# Editing a minibinder against a BolA family regulator

The target was a BolA family transcriptional regulator from Gammaproteobacteria, possibly a single domain of the full protein.

Target sequence: MDPQQIEAILNDNLPLSFVKADGDGSHFQVIAVGDCFDGVSRIKKQKMIYGPLQEHISSGALHALTIKTFTEAQWQKDKKLMFPDLG

Starting binder, 69 residues: SNIPEFRDLMFDIMEEEYGDEVDAGVSEETGEKMAEAVANKAIAEYGDEYSPEEVEMATDFFIFFAKNL

In silico complex, binder last:
Amino acid sequence: MDPQQIEAILNDNLPLSFVKADGDGSHFQVIAVGDCFDGVSRIKKQKMIYGPLQEHISSGALHALTIKTFTEAQWQKDKKLMFPDLG
Amino acid sequence: SNIPEFRDLMFDIMEEEYGDEVDAGVSEETGEKMAEAVANKAIAEYGDEYSPEEVEMATDFFIFFAKNL
Repeated sequence: MDPQQIEAILNDNLPLSFVKADGDGSHFQVIAVGDCFDGVSRIKKQKMIYGPLQEHISSGALHALTIKTFTEAQWQKDKKLMFPDLG
Repeated sequence: SNIPEFRDLMFDIMEEEYGDEVDAGVSEETGEKMAEAVANKAIAEYGDEYSPEEVEMATDFFIFFAKNL
């Protein structure tokens, strides 16, 4: 499974303004930005991300996923500070 | 299949029972133990409404989620 497949699945299932996945073919890191995360608990954020990916996790195509979520406001404030190479 | 339904039930139970603790921060070990307790509770309460395959796949997925909390 490649990062672009992860990005496409999440964009199709969540109202995100930005998504970026990166990984080595089995371990992936995901940044997901959208106001759908505003006021949402950590468990519910994980449910929103992992749910659409369930079939790929179950098949073994995706072994590990580290997720960072942002509202739009948090992203505009923090993106250069935290992720300077997302240019 | 009803794998997404049973999976979402486990997330809802975990949010209700442990949501504040998870938001405050838990170790991976503690989060995994919470998820196992939630899965056991969901199986005991609702497992008969789903096939053994649905239960197994949703539970394995939910434990995977807990390892990545």

The site on the target ran from Ser41 along a helical face bearing Arg42, Ile43, Gln46, Lys47, Tyr50, Gln54 and Ile57, then past His63 into a strand. The binder met this mix of basic, polar and hydrophobic residues with its first and third helices.

Nothing here was measured; all structures and binding outcomes were computational predictions. In each round, a script edited the best design so far, called the working design.

## Round 1: F61Y and L69R

Binder Phe61, in helix 3, lay against target Tyr50, Gln54 and Ile57, while the backbone of the binder's terminal Leu69 hydrogen-bonded to target Arg42. For the F61Y/L69R variant, predicted affinity declined sharply. No reliable complex emerged. A hydroxyl may have been costly to bury, or the new arginine may have repelled target Arg42.

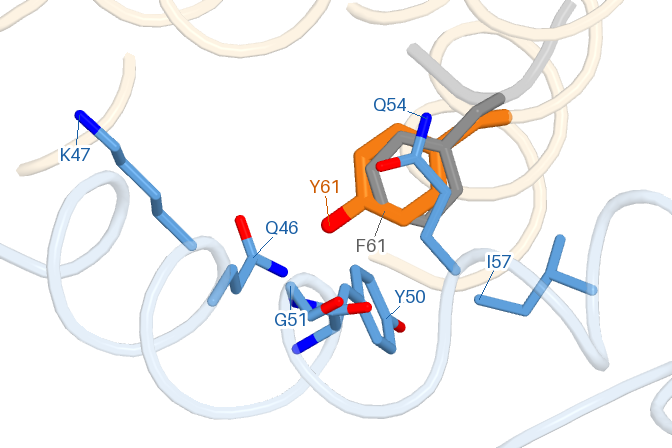
F61Y, with the old side chain in gray, the new in orange, and target residues including Tyr50, Gln54 and Ile57 in blue. Dashes in these pictures mark polar contacts in a single prediction; the description keeps to bonds found in a majority of the models.

## Round 2: P4A and F65Q

Binder Pro4, early in helix 1, grazed target Gln54; binder Phe65, in helix 3, covered target Ile43, Gln46 and Tyr50. This variant was predicted to be a better binder than the working design, and both edits were kept.

The binder shifted. Its Ala4 settled against target Gln54, and its Gln65 hydrogen-bonded to target Gln46 and the target Leu65 backbone. Binder Arg7 left target Gly51 for Ile57 and Ser58, and binder Asp8 gained a hydrogen bond to target Tyr50. Removing either ring may have allowed this better seating.

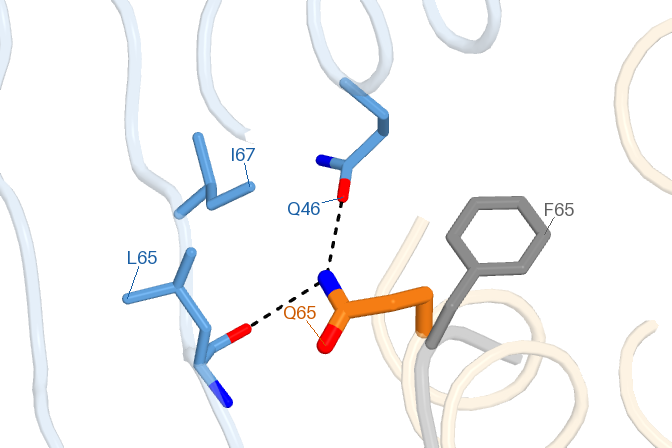
F65Q beside target Gln46, Leu65 and Ile67, with the old binder laid onto the new pose.

## Round 3: E15V and D23E

In binder helix 1, Glu15 hydrogen-bonded to target Ser41 and touched Ile43; binder Asp23 met target Ser41 and bonded to the Arg42 backbone. The variant was a much weaker predicted binder than the working design. Binder Glu23 preserved its contacts, but Val15 retained only target Ile43, and hydrogen bonds to target Tyr50 and Ser58 disappeared. Valine's inability to bond to target Ser41 plausibly contributed.

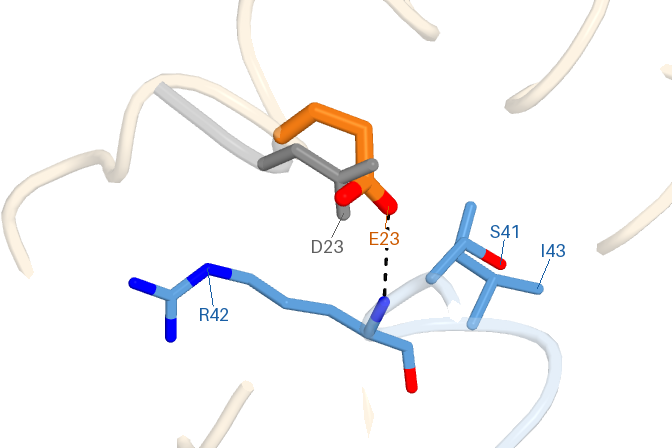
D23E beside target Ser41, Arg42 and Ile43.

## Round 4: R7L, F61M and F64N

Binder Arg7 hydrogen-bonded to target Gln54 and Ser58 and, like binder Phe61, rested on target Tyr50 and Ile57. Binder Phe64 touched target Ala64. Against the working design, the variant was computed to bind tighter, and all three edits were carried forward.

Binder Leu7 still covered target Tyr50 and Ile57, binder Met61 reached target Ile57, His63 and Leu65, and binder Asn64 only skimmed the strand. The binder's N-terminal residues gained contacts with target Ile57 and Ser58. Aliphatic side chains probably fitted this hydrophobic patch well enough to offset the lost hydrogen bonds.

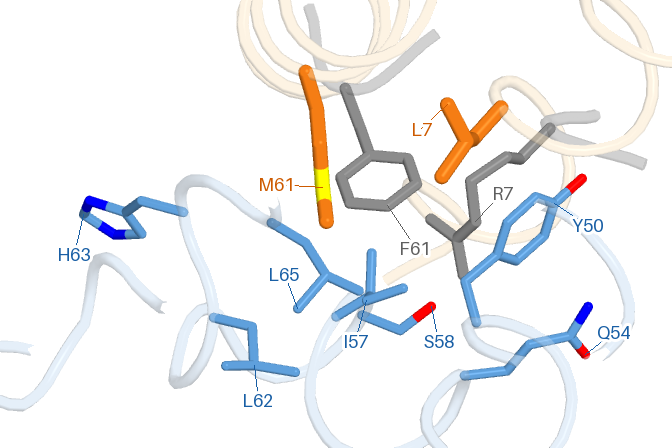
F61M and R7L among target Tyr50, Ile57, His63 and Leu65.

## Round 5: A4F and N68D

Binder Ala4 touched target Gln54 and Ile57, its backbone bonding to Ser58; binder Asn68, in helix 3, rested on target Thr66. For the A4F/N68D variant, predicted affinity held steady, and neither edit was kept. Binder Phe4 added target Tyr50 and Gly51 but lost the backbone bond, perhaps an even trade. Binder Asp68 stayed on target Thr66.

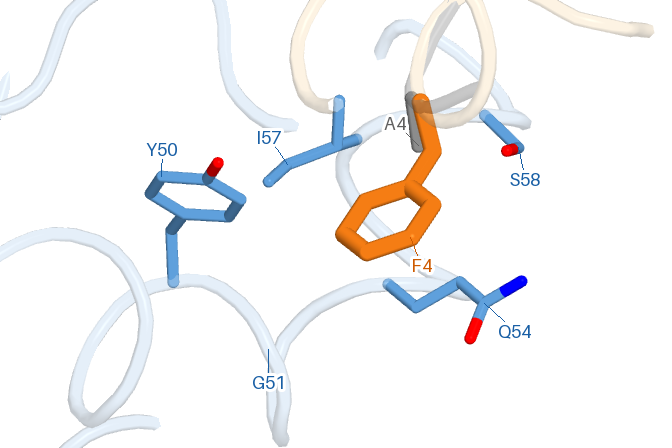
A4F beside target Tyr50, Gly51, Gln54, Ile57 and Ser58.

## Round 6: M61F, N64F and Q65F

Binder Met61 contacted target Ile57, His63 and Leu65, binder Asn64 brushed the strand, and binder Gln65 bonded to target Gln46 and touched Leu65. The variant was modelled as a worse binder than the working design.

Binder Phe61 lost target Leu65, although binder Phe64 gained firmer strand contact and Phe65 spread over target Gln46, Tyr50, Leu65 and Ile67. Binder Ile3 and Ala4 left target Ile57, suggesting that the added bulk unsettled helix 1.

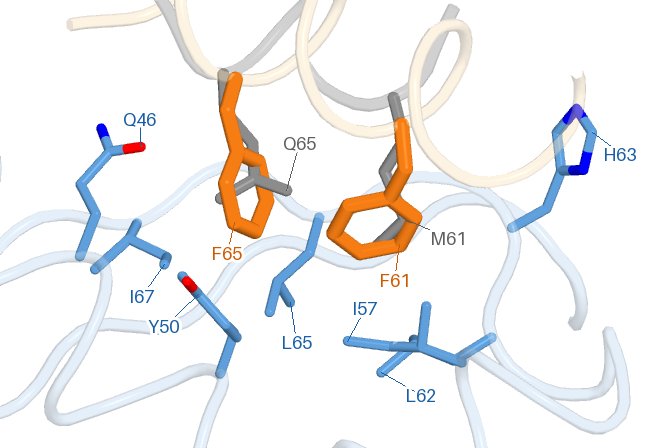
M61F and Q65F among target Gln46, Tyr50, Ile57, His63 and Leu65.

## Round 7: S1E, N2D and N68Y

Binder Ser1 hydrogen-bonded with target Ser58, which binder Asn2 only grazed; binder Asn68 lay on target Thr66. This variant was a weaker predicted binder than the working design. Binder Glu1 had no stable partner, while the other two positions kept their contacts. Releasing the N-terminus from target Ser58 was a plausible cause.

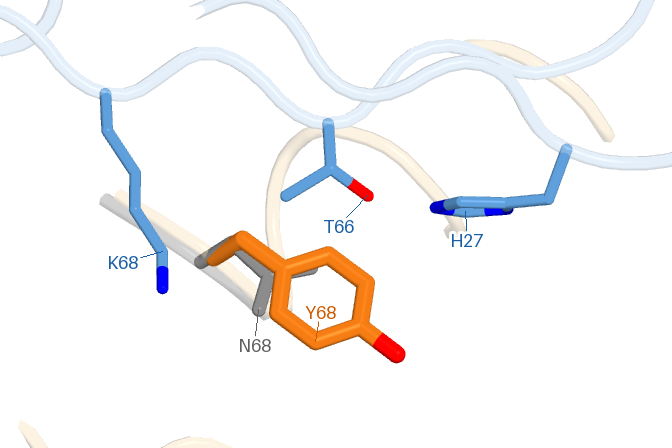
N68Y beside target His27, Thr66 and Lys68.

## Round 8: A4N, F11M and D12F

In binder helix 1, Ala4 met target Gln54, Ile57 and Ser58, binder Phe11 sat among target Ile43, Gln46, Lys47 and Tyr50, and binder Asp12 formed a salt bridge with target Lys47. Compared with the working design, the variant was expected to bind far more weakly. Its placement was uncertain. Losing a central ring and a charge pair together may have been too costly.

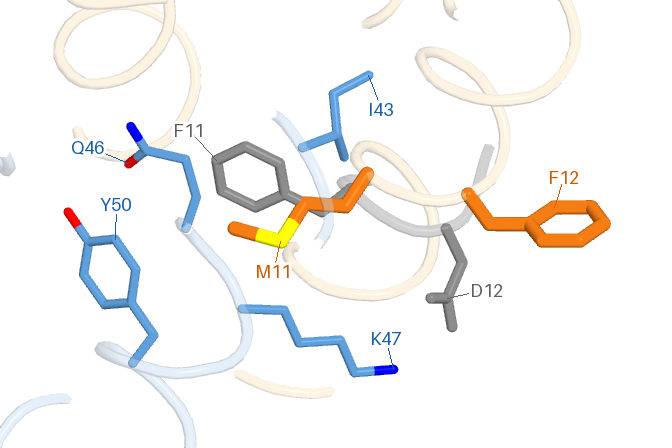
F11M and D12F with target Ile43, Gln46, Lys47 and Tyr50.

## Round 9: M14K and L69D

Binder Met14, in helix 1, and Leu69 both leaned on target Ile43; the leucine also met target Gln46 and bonded to Arg42 through its backbone. For the M14K/L69D variant, computed affinity fell steeply. No dependable pose was found. Both edits put charge beside target Ile43, which probably needed nonpolar cover.

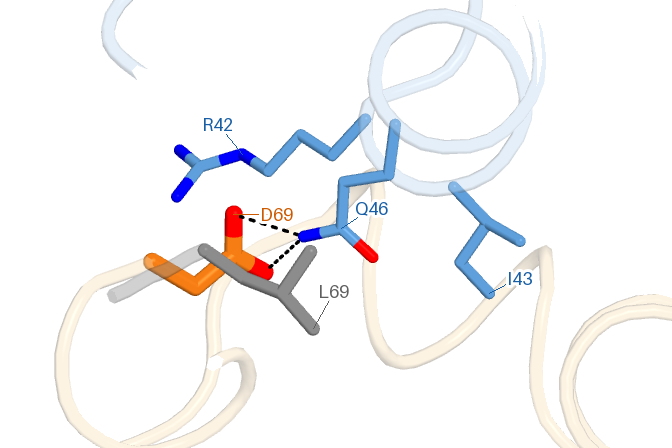
L69D with target Arg42, Ile43 and Gln46.

## Round 10: L7M, D8I and F11Q

Binder Leu7, Asp8 and Phe11 all met target Tyr50, the aspartate by a hydrogen bond. The leucine also touched target Ile57, the aspartate paired with target Lys47, and the ring covered target Ile43, Gln46 and Lys47. The variant was predicted to be a far worse binder than the working design. It could not be placed reliably, perhaps because a charged position had turned greasy and a hydrophobic one polar.

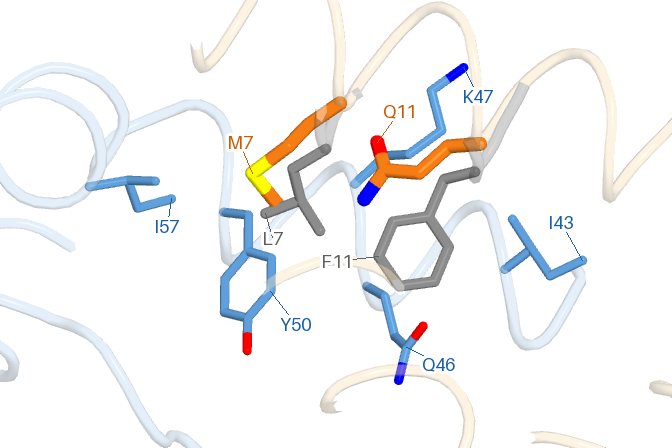
F11Q and L7M with target Ile43, Lys47, Tyr50 and Ile57.

## Round 11: L7R and N64E

Binder Leu7 lay across target Tyr50 and Ile57, while binder Asn64 hardly reached the strand. The variant was a much weaker modelled binder than the working design, with no trustworthy pose to explain why. Arginine had fitted at binder position 7 earlier, so it may have suited only the earlier helix 3, or the glutamate may have been responsible.

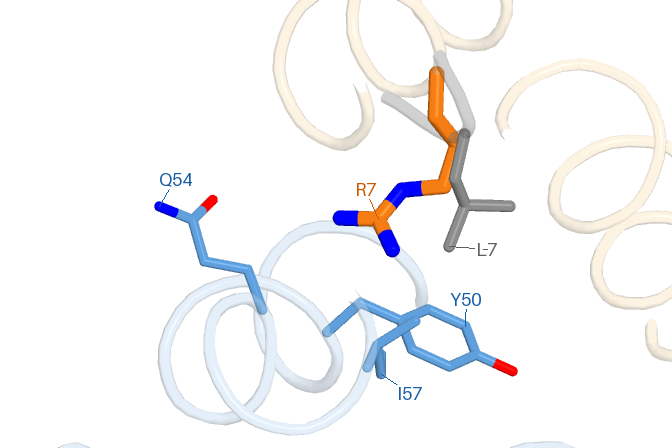
L7R with target Tyr50, Gln54 and Ile57.

## Round 12: D8W and L69H

Binder Asp8 paired with target Lys47 and hydrogen-bonded to Tyr50; binder Leu69 engaged target Arg42, Ile43 and Gln46. Against the working design, the variant was computed to bind much more weakly.

Binder Trp8 lay over target Lys47, Tyr50 and Gly51 without either polar bond, and binder His69 touched only target Arg42. Hydrogen bonds to target Ser58 also went. The added aromatic surface apparently could not replace these interactions.

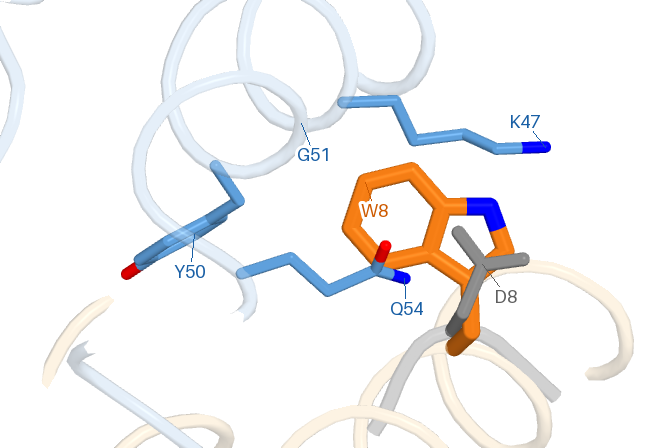
D8W beside target Lys47, Tyr50, Gly51 and Gln54.

## Round 13: V22A, N68Y and L69Q

Binder Val22, in helix 1, and Leu69 each touched target Ile43 and offered a backbone hydrogen bond to target Arg42; binder Asn68 met target Thr66. For this variant, predicted affinity declined greatly.

Both bonds to target Arg42 vanished. Binder Ala22 retained target Ile43, binder Tyr68 stayed on target Thr66, and binder Gln69 made only glancing contacts. The smaller and more polar replacements probably loosened this end of the interface.

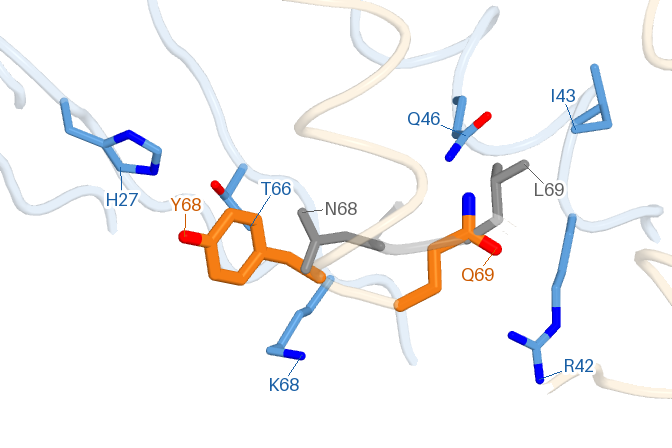
L69Q and N68Y with target Arg42, Ile43, Gln46 and Thr66.

## Round 14: M57R and Q65M

Binder Met57, in helix 3, lightly brushed target Gly60 and His63; binder Gln65 hydrogen-bonded to target Gln46 and touched Leu65. The variant was predicted to be a better binder than the working design, and both edits were kept.

Binder Arg57 remained peripheral, while Met65 gave up the hydrogen bond and nestled against target Tyr50 and Leu65. Flexible hydrophobic packing seemed the likelier explanation, although the edits were not tested separately.

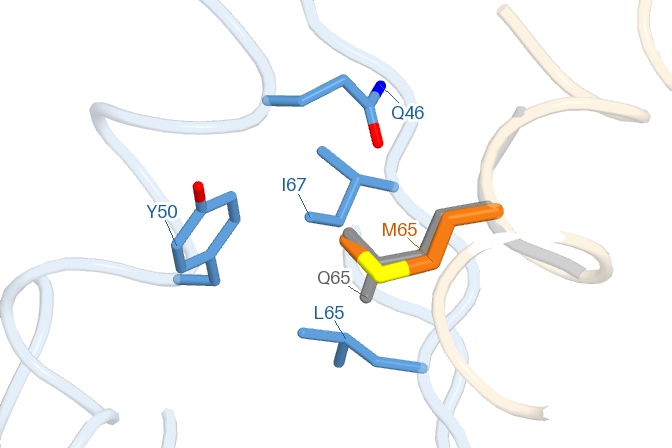
Q65M among target Gln46, Tyr50, Leu65 and Ile67.

## Round 15: F11M and R57E

Binder Phe11 contacted target Ile43, Gln46, Lys47 and Tyr50, whereas binder Arg57 scarcely met target Gly60 and His63. The variant was about level with the working design in predicted binding and was not adopted. Binder Met11 retained only target Lys47 and Tyr50, but binder Glu57 hydrogen-bonded to target His63. The gain may have balanced the loss.

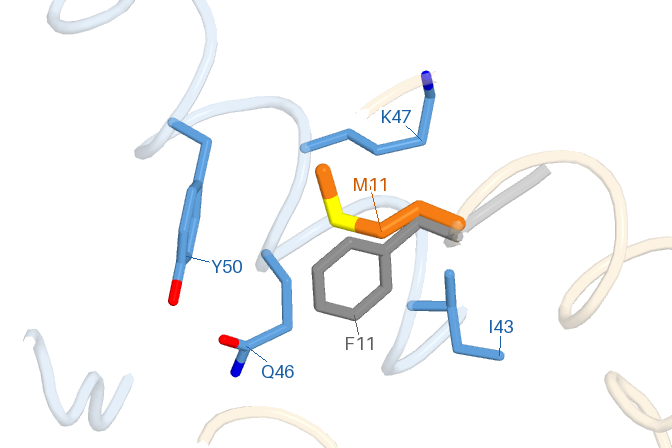
F11M among target Ile43, Gln46, Lys47 and Tyr50.

## Round 16: I3P and F11M

Binder Ile3, at the start of helix 1, touched target Ser58, and binder Phe11 again spanned the target face from Ile43 to Tyr50. Relative to the working design, the variant was expected to bind more weakly.

Binder Met11 again lost target Ile43 and Gln46. Binder Pro3 stayed on target Ser58, but neighboring hydrogen bonds to that serine were lost. Proline may have distorted the N-terminus, or F11M may have carried a cost that R57E had masked.

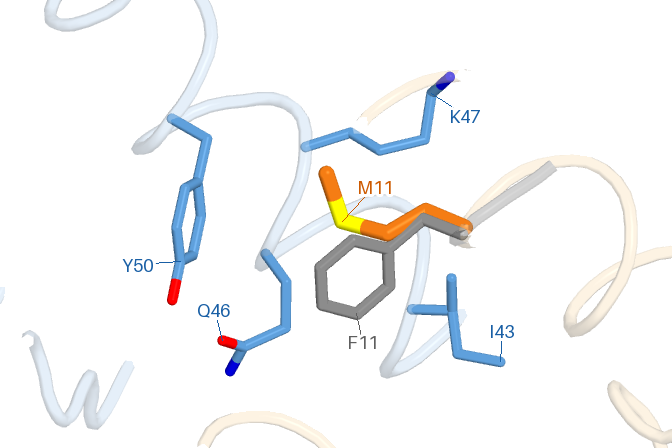
F11M beside target Ile43, Gln46, Lys47 and Tyr50.

## Round 17: D23E and M65H

Binder Asp23 met target Ser41 and the Arg42 backbone; binder Met65 rested on target Tyr50 and Leu65. For the D23E/M65H variant, modelled affinity dropped sharply.

Binder Glu23 kept the same partners. Binder His65 bonded to target Gln46 and retained Tyr50 but lost Leu65, and the binder's N-terminal contacts loosened. A rigid, polar ring may have fitted poorly, though a cost from the longer acid could not be excluded.

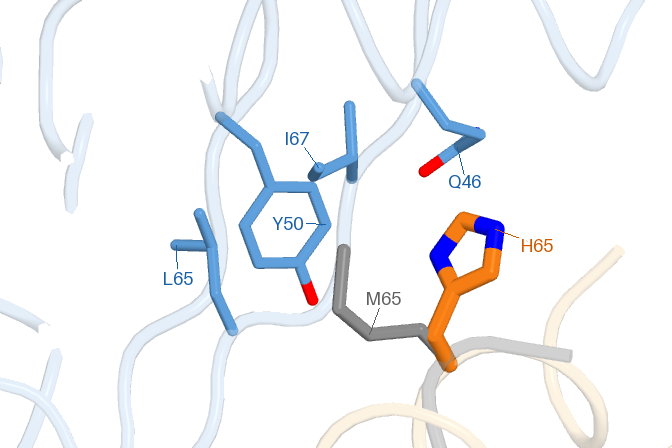
M65H among target Gln46, Tyr50, Leu65 and Ile67.

## Round 18: N68K and L69F

Binder Asn68 touched target Thr66, and binder Leu69 engaged target Arg42, Ile43 and Gln46. The variant was computed to be a worse binder than the working design. Both new residues kept those contacts, which left the result largely unexplained. Binder Met65 did lose target Tyr50, possibly because the larger terminal side chain nudged helix 3.

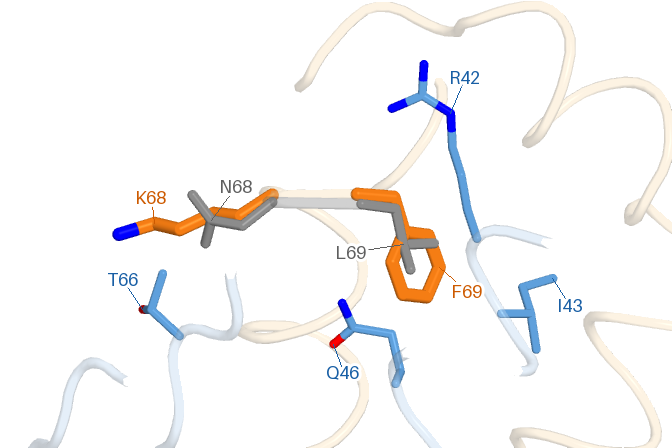
L69F and N68K with target Arg42, Ile43, Gln46 and Thr66.

## Round 19: G19N, N64A and L69F

Binder Gly19, in helix 1, grazed target Ile43, and binder Asn64 skimmed target His27, Leu65 and Thr66. Binder Leu69 still engaged target Arg42, Ile43 and Gln46. The variant was a weaker predicted binder than the working design.

Binder Asn19 hydrogen-bonded to target Ser41, while binder Ala64 had no lasting contact. Binder Phe69 and Phe11 both lost target Ile43, and binder Glu15 replaced Asp8 in pairing with target Lys47. Poorer packing around target Ile43 may have outweighed the new bond.

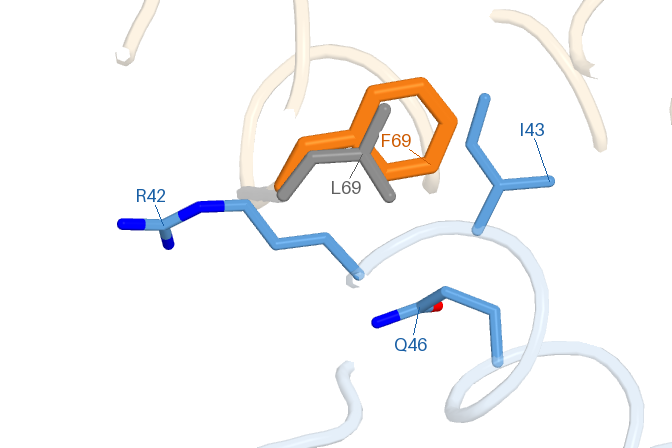
L69F beside target Arg42, Ile43 and Gln46.

## The resulting design

The best design came from round 14 and carried P4A, R7L, M57R, F61M, F64N and F65M relative to the start. It was predicted to bind far better than the starting binder, with a confidently modelled interface.

Final sequence: SNIAEFLDLMFDIMEEEYGDEVDAGVSEETGEKMAEAVANKAIAEYGDEYSPEEVERATDMFINMAKNL

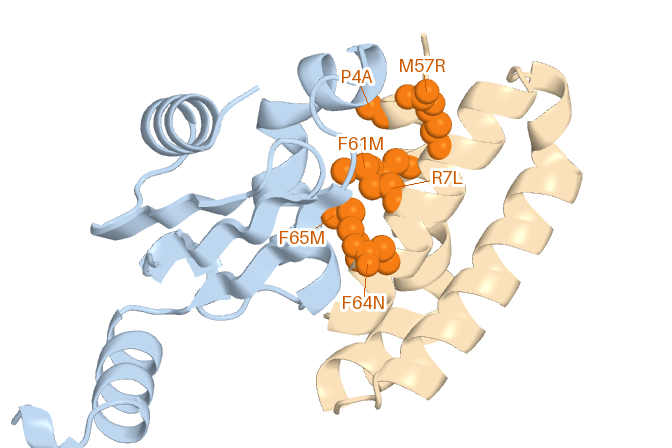
The whole final complex, with the target pale blue, the binder pale orange and the changed side chains as orange spheres.

## What this target wants from a binder

The predictions favored aliphatic side chains over target Tyr50, Ile57 and Leu65, supplied by binder Leu7, Met61 and Met65. Binder Phe11 linked this patch to target Ile43, which binder Met14, Val22 and Leu69 also covered. Methionine at binder position 11 broke even only alongside R57E.

Around that core, they favored acidic binder Asp8 and Asp12 facing target Lys47, and binder Glu15 and Asp23 bonding to target Ser41 and the Arg42 backbone. Binder Ser1 and a small Ala4 held target Ser58 at one end, and the backbones of binder Val22 and Leu69 held target Arg42 at the other.

They disfavored rings at binder positions 61 and 65, charged or polar replacements for the hydrophobic residues around target Ile43, and removal of the interface acids. Every variant replacing binder Leu69 also fared worse. Because edits always came in groups, these preferences for individual positions remained inferences.